The target is the regulatory protein MerR from Actinomycetes.

Target sequence: MAVDKLDDEDYPAWTMGQAADALDVQPAFLRSLDAAEVVQAHRSSGGHRRYSRRQLRLAARVRELFDDGMTLAAAERIVRLEDELAASRAENADLRRRLGEQAESTETERED

Starting nanobody, numbered sequentially along the chain: EVQLVESGGGLVQAGGSLRLSCVASGITVDNAFLAWYRQPPGNERDWVATIYLDNIYYADSVKGRFTVSRDNAKNTLYLQMNSLEPEDTATYYCWDVQGNIWGQGTLVTVSS

The two are predicted to dock like this:
């Protein structure tokens, strides 16, 4: 493992061609999502489109939802809700961990 | 089954205008995620414009000269092309991004 940037899922490491190959989609698909501001590629200093790992997941999810017959509006809403749910679950897990640590500390003090 | 049929292409002098039509069946243009692309001779397809609900986006090279519109009664998407330049010479395609269906294309030739 050589570069810390590869651990950052928001780092824009992939060209449009590399992203299209990774997702097995046409480059036109990614360009159209960028144009519609659904998955907006980052721009390099030379103006070239770059995609992050998170954006690849989002684009892949949109393609899946389209293949299931969803409209773009439905796909956008589902992806947004899925992201919000994941964030909420991560927060709940962190809070429960902290509460478990507090309960454990209190129990240890009572046993004195 | 989704079908897209482009028409309105032809030979036009520089500075002239053409209106292309894309007649759709199997989808409703009113709420579809649609795009115009063009393929200049010997080159790859280039994005021209995208329409999704009330939002229309244009490539910089055509902004101000090309206009996308719909006729929901005829289930038709239009591309009005004004101030045509020889560099606009291409086969123009209508694309259903969601369903991944391309039309057959219509040839536009702009002469000097």
């Amino acid at each position: 493992m050589a570069v810390d940037k590869l651990d950052d899922e928001d780092y824009p490491a992939w060209t449009m061609g590399q992203a299209a190959d990774a997702l097995d989609v046409q480059p036109a698909f990614l360009r159209s999502l960028d144009a519609a501001e659904v998955v907006q590629a980052h721009r390099s200093s030379g103006g070239h489109r770059r995609y992050s790992r998170r954006q690849l997941r989002l684009a892949a999810r949109v393609r899946e939802l389209f293949d299931d017959g969803m409209t773009l509006a439905a796909a956008e809403r589902i992806v947004r809700l899925e992201d919000e749910l994941a964030a909420s679950r991560a927060e709940n897990a962190d809070l429960r961990r902290r509460l478990g640590e507090q309960a454990e500390s209190t129990e240890t003090e009572r046993e004195d | 089954e989704v079908q897209l049929v482009e028409s309105g292409g032809g030979l036009v002098q520089a500075g002239g205008s053409l209106r292309l039509s894309c007649v759709a069946s199997g989808i409703t243009v009113d709420n579809a995620f649609l795009a115009w692309y063009r393929q200049p001779p010997g080159n790859e397809r280039d994005w021209v414009a995208t329409i999704y609900l009330d939002n229309i986006y244009y490539a910089d090279s055509v902004k101000g000269r090309f206009t996308v519109s719909r006729d929901n009664a005829k289930n038709t998407l239009y591309l009005q092309m004004n101030s045509l330049e020889p560099e606009d010479t291409a086969t123009y395609y209508c694309w259903d991004v969601q369903g991944n269906i391309w039309g057959q294309g219509t040839l536009v030739t702009v002469s000097s």

Every structure and every effect on binding described here is a computational prediction, not a measurement.

Problem: Does leucine in place of the binder's Phe33 improve predicted recognition of the target?

Solution: No, predicted recognition worsens. Phe33, in CDR1, rests against target Ser32, Leu33, Ala36, Phe66 and Leu72, a largely nonpolar patch on the helices. With leucine, the binder has no reliable placement. Leucine is also hydrophobic, so the patch probably needs the size and flat shape of the ring. The starting design remains the parent sequence, on which the next design is built.

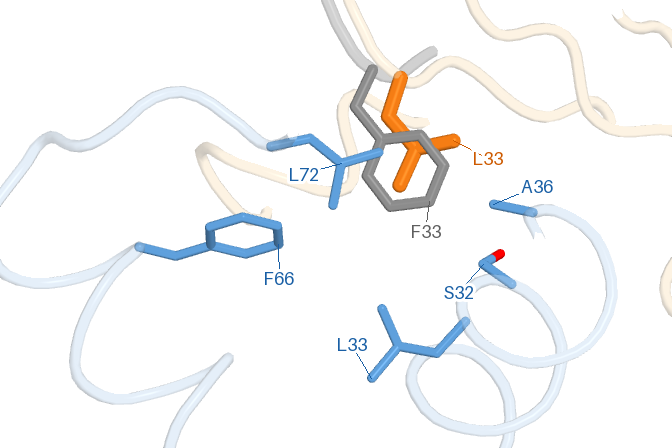
Leucine in place of Phe33, with the old side chain gray, the new one orange, and target Ser32, Leu33, Ala36, Phe66 and Leu72 blue. The close-ups each come from a single predicted structure, whose polar contacts are dashed; the discussion ignores those that don't recur across predictions.

Problem: What is the predicted binding consequence of lysines in place of both Tyr57 and Gln98 in the binder?

Solution: Improvement. In CDR2, Tyr57 lies against target Ala35, Ala36 and Glu37, whereas Lys57 keeps the Ala35 contact and pairs its positive charge with Glu37. In CDR3, Lys98 retains glutamine's contacts with target Arg63, Phe66 and Met70, adding packing against Gly69 and Met70 and a hydrogen bond to the Gly69 backbone. Binder Thr50 also settles against target Ala35. Either change could account for the gain, and both enter the parent sequence.

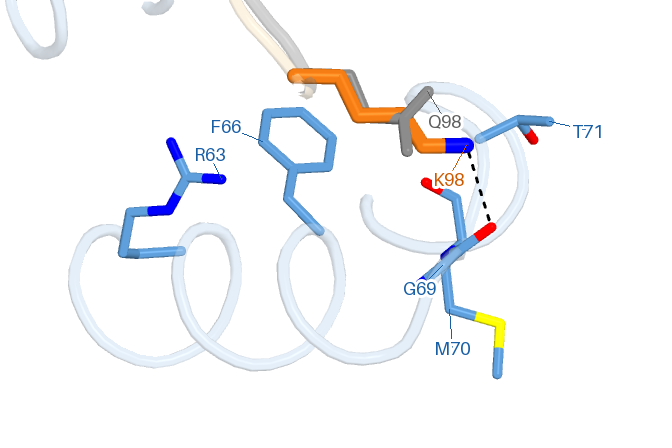
Lysine in place of Gln98, with target Arg63, Phe66, Gly69, Met70 and Thr71.

Problem: Should histidine in place of the binder's Ala35 be considered a predicted downgrade from the parent sequence?

Solution: Yes, a large downgrade. This CDR1 alanine only grazes target Ser32, and the histidine design cannot be positioned with confidence. There is probably too little room here for a polar ring. Alanine stays.

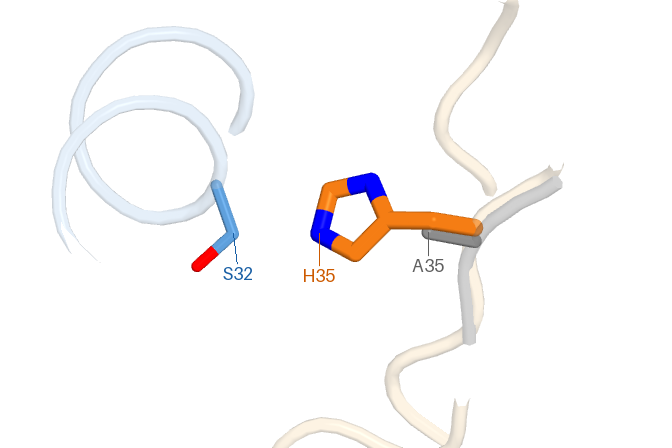
Histidine in place of binder Ala35, with target Ser32.

Problem: Is a design with glutamate in place of Asp30 and aspartate in place of Lys57 predicted to be the better binder?

Solution: No, it is predicted to be far worse. Neither acid at binder position 30, in CDR1, makes lasting contact with the target. Asp57 still touches target Ala35 but loses the salt bridge to Glu37, and binder Val97 loses its backbone hydrogen bond to target Arg63. Repulsion between Asp57 and Glu37 is a plausible cause, although the two changes are not tested separately. Neither is kept.

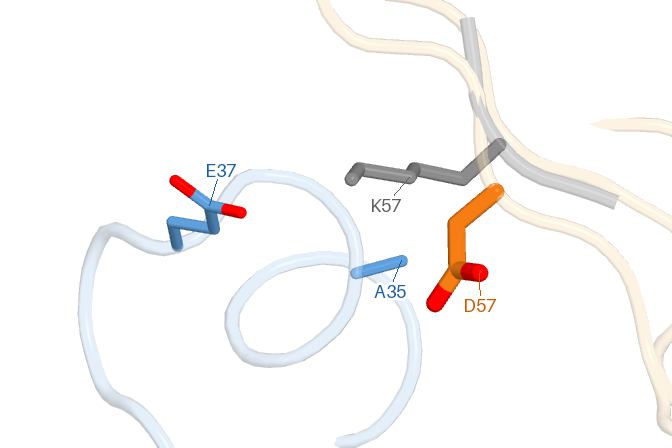
Aspartate in place of Lys57, with target Ala35 and Glu37.

Problem: Does arginine in place of the binder's Lys98 confer better modelled recognition?

Solution: No, modelled recognition worsens. Arginine preserves the charge, the hydrogen bonds to target Arg63 and Gly69, and the contact with Phe66. It gives up packing on Gly69 and all contact with Met70, and binder Val97 loses its bond to Arg63. The broader tip of arginine may fit this site less well. Lysine stays.

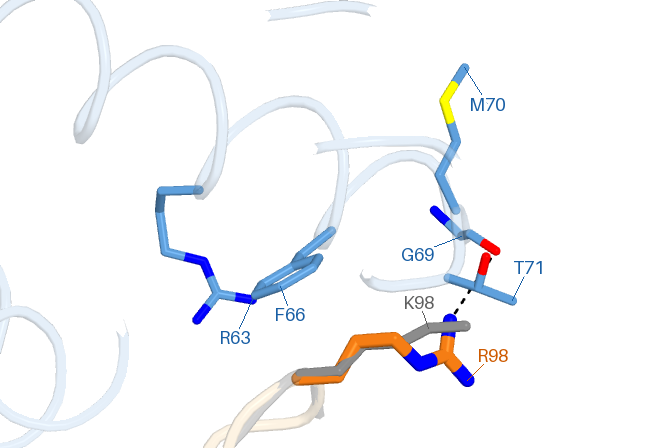
Arginine in place of Lys98, with target Arg63, Phe66, Gly69 and Met70.

Problem: What verdict describes the expected effect on binding of serine in place of the binder's Lys98?

Solution: Improvement. Serine keeps the backbone hydrogen bond to target Arg63 and the packing against Phe66, but no longer reaches Gly69 or Met70. Binder Thr50 also eases away from target Ala35. These losses do not explain the gain, though they suggest that a long side chain is unnecessary here. Ser98 joins the parent sequence.

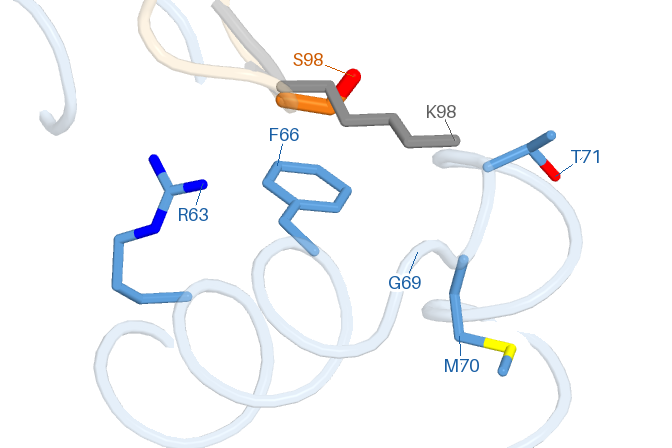
Serine in place of Lys98, with target Arg63, Phe66, Gly69 and Met70.

Problem: Does tyrosine in place of the binder's Val97 count as a predicted downgrade?

Solution: Yes, a steep one. Val97, in CDR3, nestles against Phe29 and Ser32 on a target helix while its backbone bonds to target Arg63. With tyrosine, no convincing complex emerges. A space suited to compact valine is probably too tight for a long aromatic side chain. Valine stays.

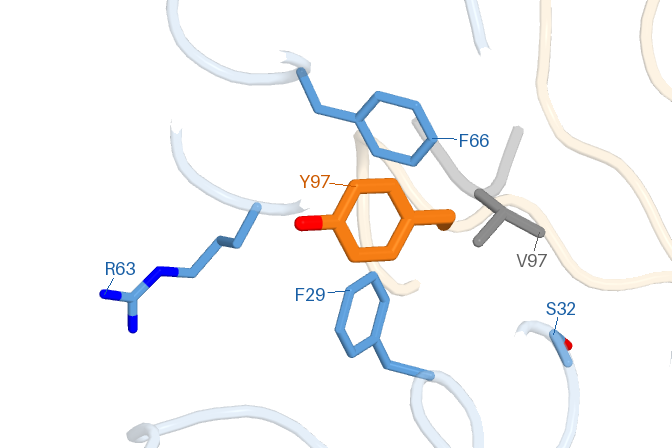
Tyrosine in place of Val97, with target Phe29, Ser32, Arg63 and Phe66.

Problem: Is the design with arginine in place of Tyr52 predicted to bind better than the parent sequence?

Solution: No, it is predicted to bind much worse. In the parent sequence, this CDR2 tyrosine leans on target Leu72. Arginine touches target Leu72 and Ala36, bonds to the Ala36 backbone and forms a salt bridge with Glu76, but the binder shifts on the target. The new polar contacts apparently cannot make up for the lost ring or the altered placement. Tyrosine stays.

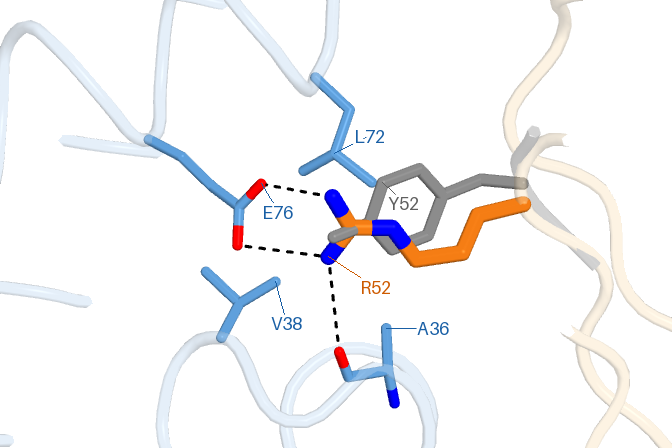
Arginine in place of Tyr52, with target Ala36, Val38, Leu72 and Glu76.

Problem: Does serine in place of the binder's Asn100 improve computed recognition of the target?

Solution: Yes, computed recognition improves. This CDR3 position switches hydrogen-bond partners, from Gln26 in a target loop to Arg63 in a target helix. Arg63 also bonds to the CDR3 backbone, so the small hydroxyl side chain may reinforce an existing anchor. Ser100 is carried forward.

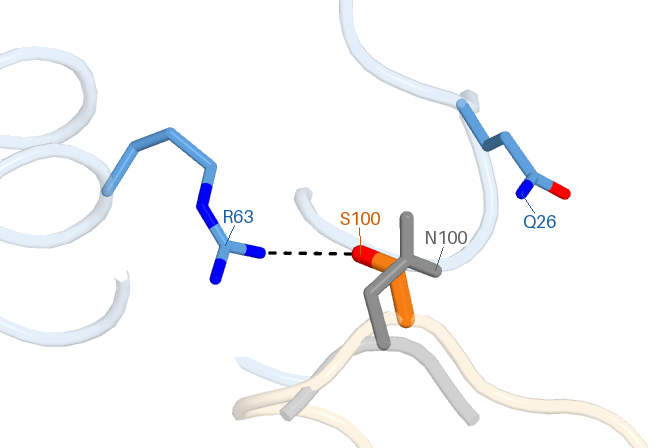
Serine in place of Asn100, with target Gln26 and Arg63.

Problem: Briefly, what is the predicted binding consequence of serine in place of the binder's Asp30?

Solution: Essentially none. Neither residue at this CDR1 position engages the target steadily, which may be why removing the charge matters so little. Binder Tyr37 gains a hydrogen bond to the backbone of target Ser32 without evident benefit. The parent sequence keeps Asp30.

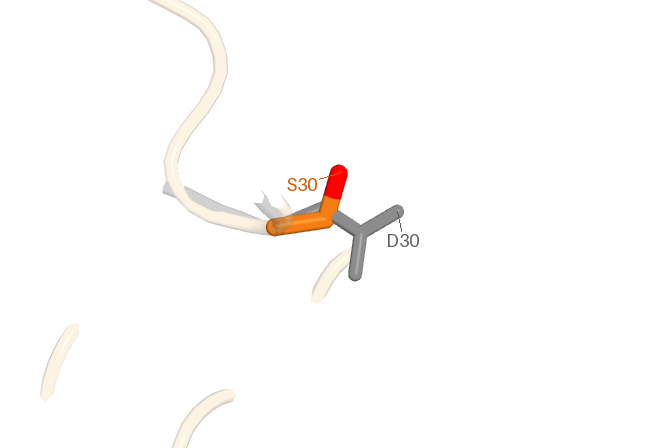
Serine in place of Asp30, with no target residue near enough to draw.

Problem: Should valines in place of both Thr50 and Tyr52 in the binder be considered a predicted downgrade?

Solution: Yes, a major downgrade. In CDR2, Val50 packs against target Ala35 and Ala36, which threonine only brushes. Val52 touches target Ala36 and Leu72 but loses tyrosine's packing on Ala73 and its hydrogen bond to that residue's backbone. Target Arg31 also trades its contact with binder Trp47 for a hydrogen bond to the backbone of binder Arg45 and a salt bridge with Asp46. Losing tyrosine may be the main cost, but this design alone cannot show that. Both changes are dropped.

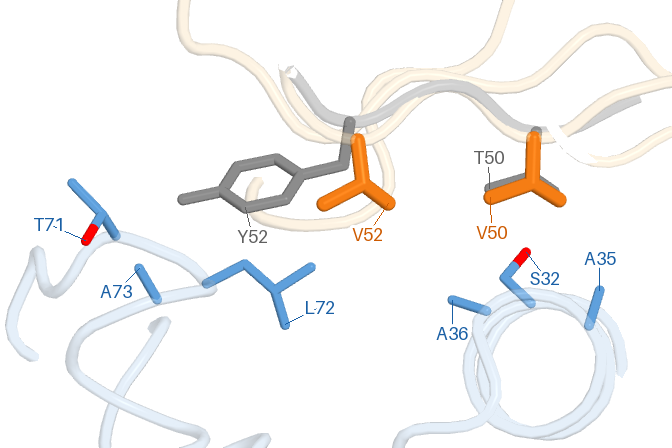
Valines in place of Thr50 and Tyr52, with target Ala35, Ala36, Leu72 and Ala73.

Problem: Is a design with alanine in place of Trp95 and tryptophan in place of Ser98 predicted to be the better binder?

Solution: No, it is predicted to be far worse. In CDR3, Trp95 covers target Gln26 and Ala28 and hydrogen-bonds to Ser32, while Ser98 meets target Arg63 and Phe66. The altered binder finds no dependable fit. Removing one large ring could leave a hollow, and adding another could cause crowding, but the effects cannot be separated. Neither change is kept.

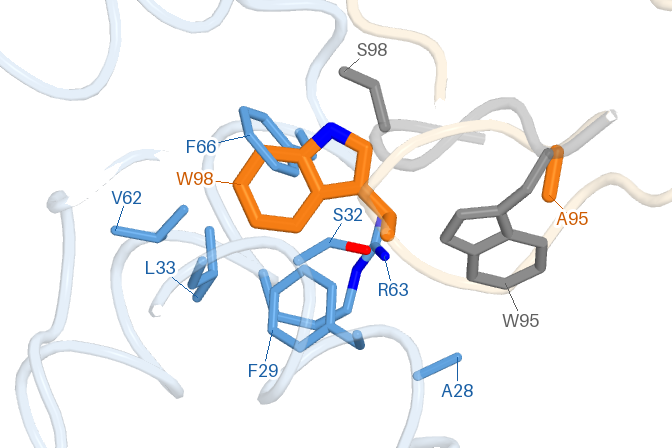
Alanine in place of Trp95 and tryptophan in place of Ser98, overlaid on the parent's pose, with target Ala28, Ser32, Arg63 and Phe66.

Problem: Does valine in place of the binder's Tyr52, on its own, improve predicted recognition?

Solution: No, predicted recognition worsens sharply. Tyrosine spans target Leu72 and Ala73 and bonds to the Ala73 backbone, whereas with valine the binder's position is uncertain. Valine has no hydroxyl and probably lacks the reach. This change is damaging even without Val50, and tyrosine stays.

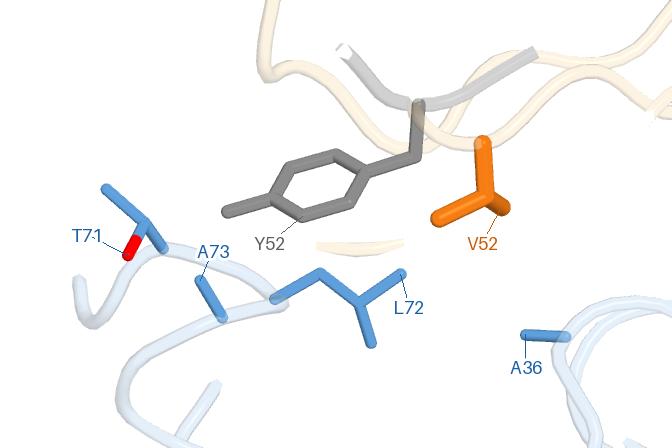
Valine in place of Tyr52, with target Ala36, Thr71, Leu72 and Ala73.

Problem: What is the expected binding consequence of phenylalanine in place of the binder's Tyr52?

Solution: A large decline. Phenylalanine keeps the ring that lies against target Leu72 and Ala73 and removes only the hydroxyl, yet no trustworthy arrangement is found. This suggests that the hydroxyl matters, probably through its bond to the Ala73 backbone. The parent sequence is unchanged.

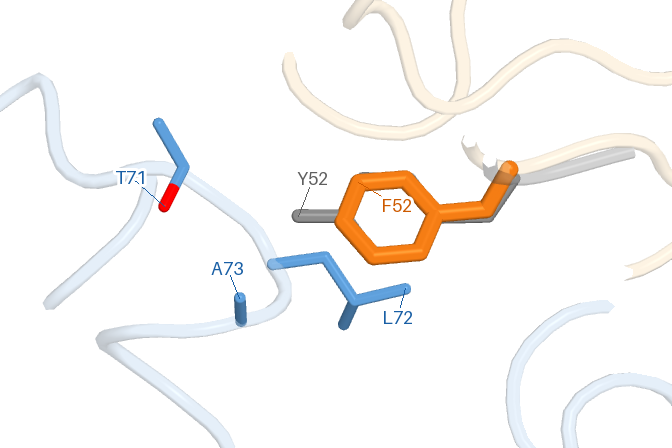
Phenylalanine in place of Tyr52, with target Thr71, Leu72 and Ala73.

Problem: Is tyrosine in place of the binder's Phe33 a predicted downgrade from the parent sequence?

Solution: Yes, a severe one. Phe33 sits among target Ser32, Leu33, Ala36, Phe66 and Leu72, and adding a hydroxyl leaves the complex poorly defined. The group may be crowded, or buried without a hydrogen-bond partner. Together with the leucine result, this points to a site closely matched to phenylalanine, which stays.

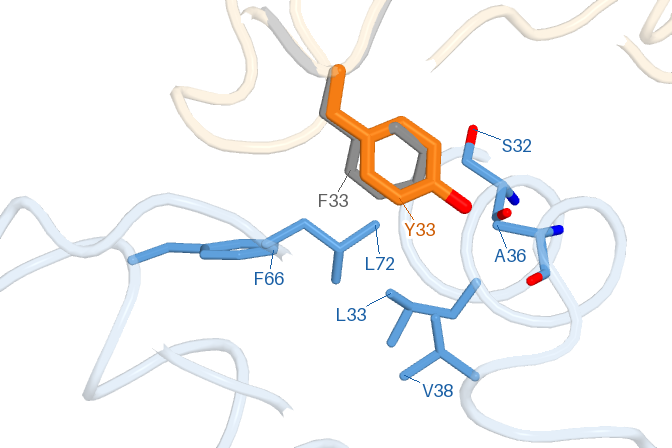
Tyrosine in place of Phe33, overlaid on the parent's pose, with target Ser32, Leu33, Ala36, Phe66 and Leu72.

Problem: Is a design with tryptophan in place of Thr50 and glutamate in place of Ser98 predicted to be the better binder?

Solution: No, it is predicted to be much worse. Thr50 lightly touches target Ala35 and Ala36, and Ser98 contacts target Arg63 and Phe66. With both replaced, the binder cannot be placed reliably. Tryptophan may be too bulky beside the helix, or glutamate's charge may sit poorly against Phe66, but neither is tested alone. Both changes are dropped.

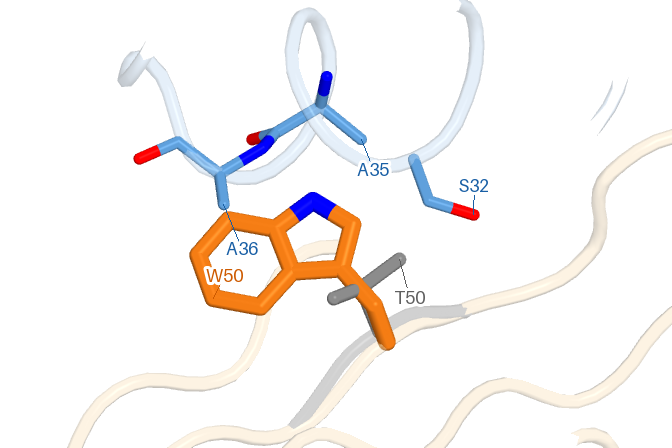
Tryptophan in place of Thr50, overlaid on the parent's pose, with target Ser32, Ala35 and Ala36.

The best design overall has lysine in place of Tyr57, serine in place of Gln98 and serine in place of Asn100. It is predicted to bind far better than the starting nanobody, with moderate confidence in the modelled interface.

Final sequence: EVQLVESGGGLVQAGGSLRLSCVASGITVDNAFLAWYRQPPGNERDWVATIYLDNIKYADSVKGRFTVSRDNAKNTLYLQMNSLEPEDTATYYCWDVSGSIWGQGTLVTVSS

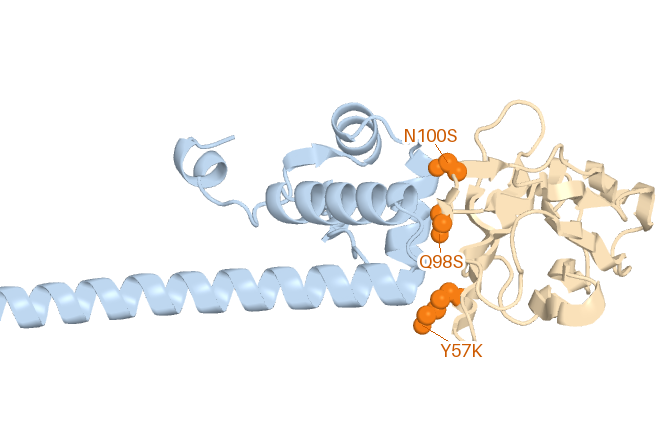
The whole final complex, with the target pale blue, the binder pale orange and the side chains that differ from the start as orange spheres.

Against this target, the predictions favor a binder with a closely fitted core: phenylalanine at 33 for the nonpolar patch around target Leu33, Phe66 and Leu72, tyrosine with its hydroxyl at 52 for target Leu72 and Ala73, and compact valine at 97 for target Phe29 and Ser32. Binder Tyr37, Trp47, Trp95 and Trp102 add aromatic contacts along the target stretch from Gln26 to Ala35, although none is tested alone.

Around that core, the predictions favor small, polar serines at binder positions 98 and 100, beside target Arg63. They also favor lysine at 57, opposite target Glu37, though that evidence comes from paired changes. Binder position 30 accepts either aspartate or serine.

The predictions argue against replacing binder Phe33 or Tyr52, even with close relatives, and against added bulk at 35 or 97 or arginine at 98. Less certainly, because these changes come in pairs, they also discourage an acid at 57 or 98, tryptophan at 50 or 98, and the loss of Trp95.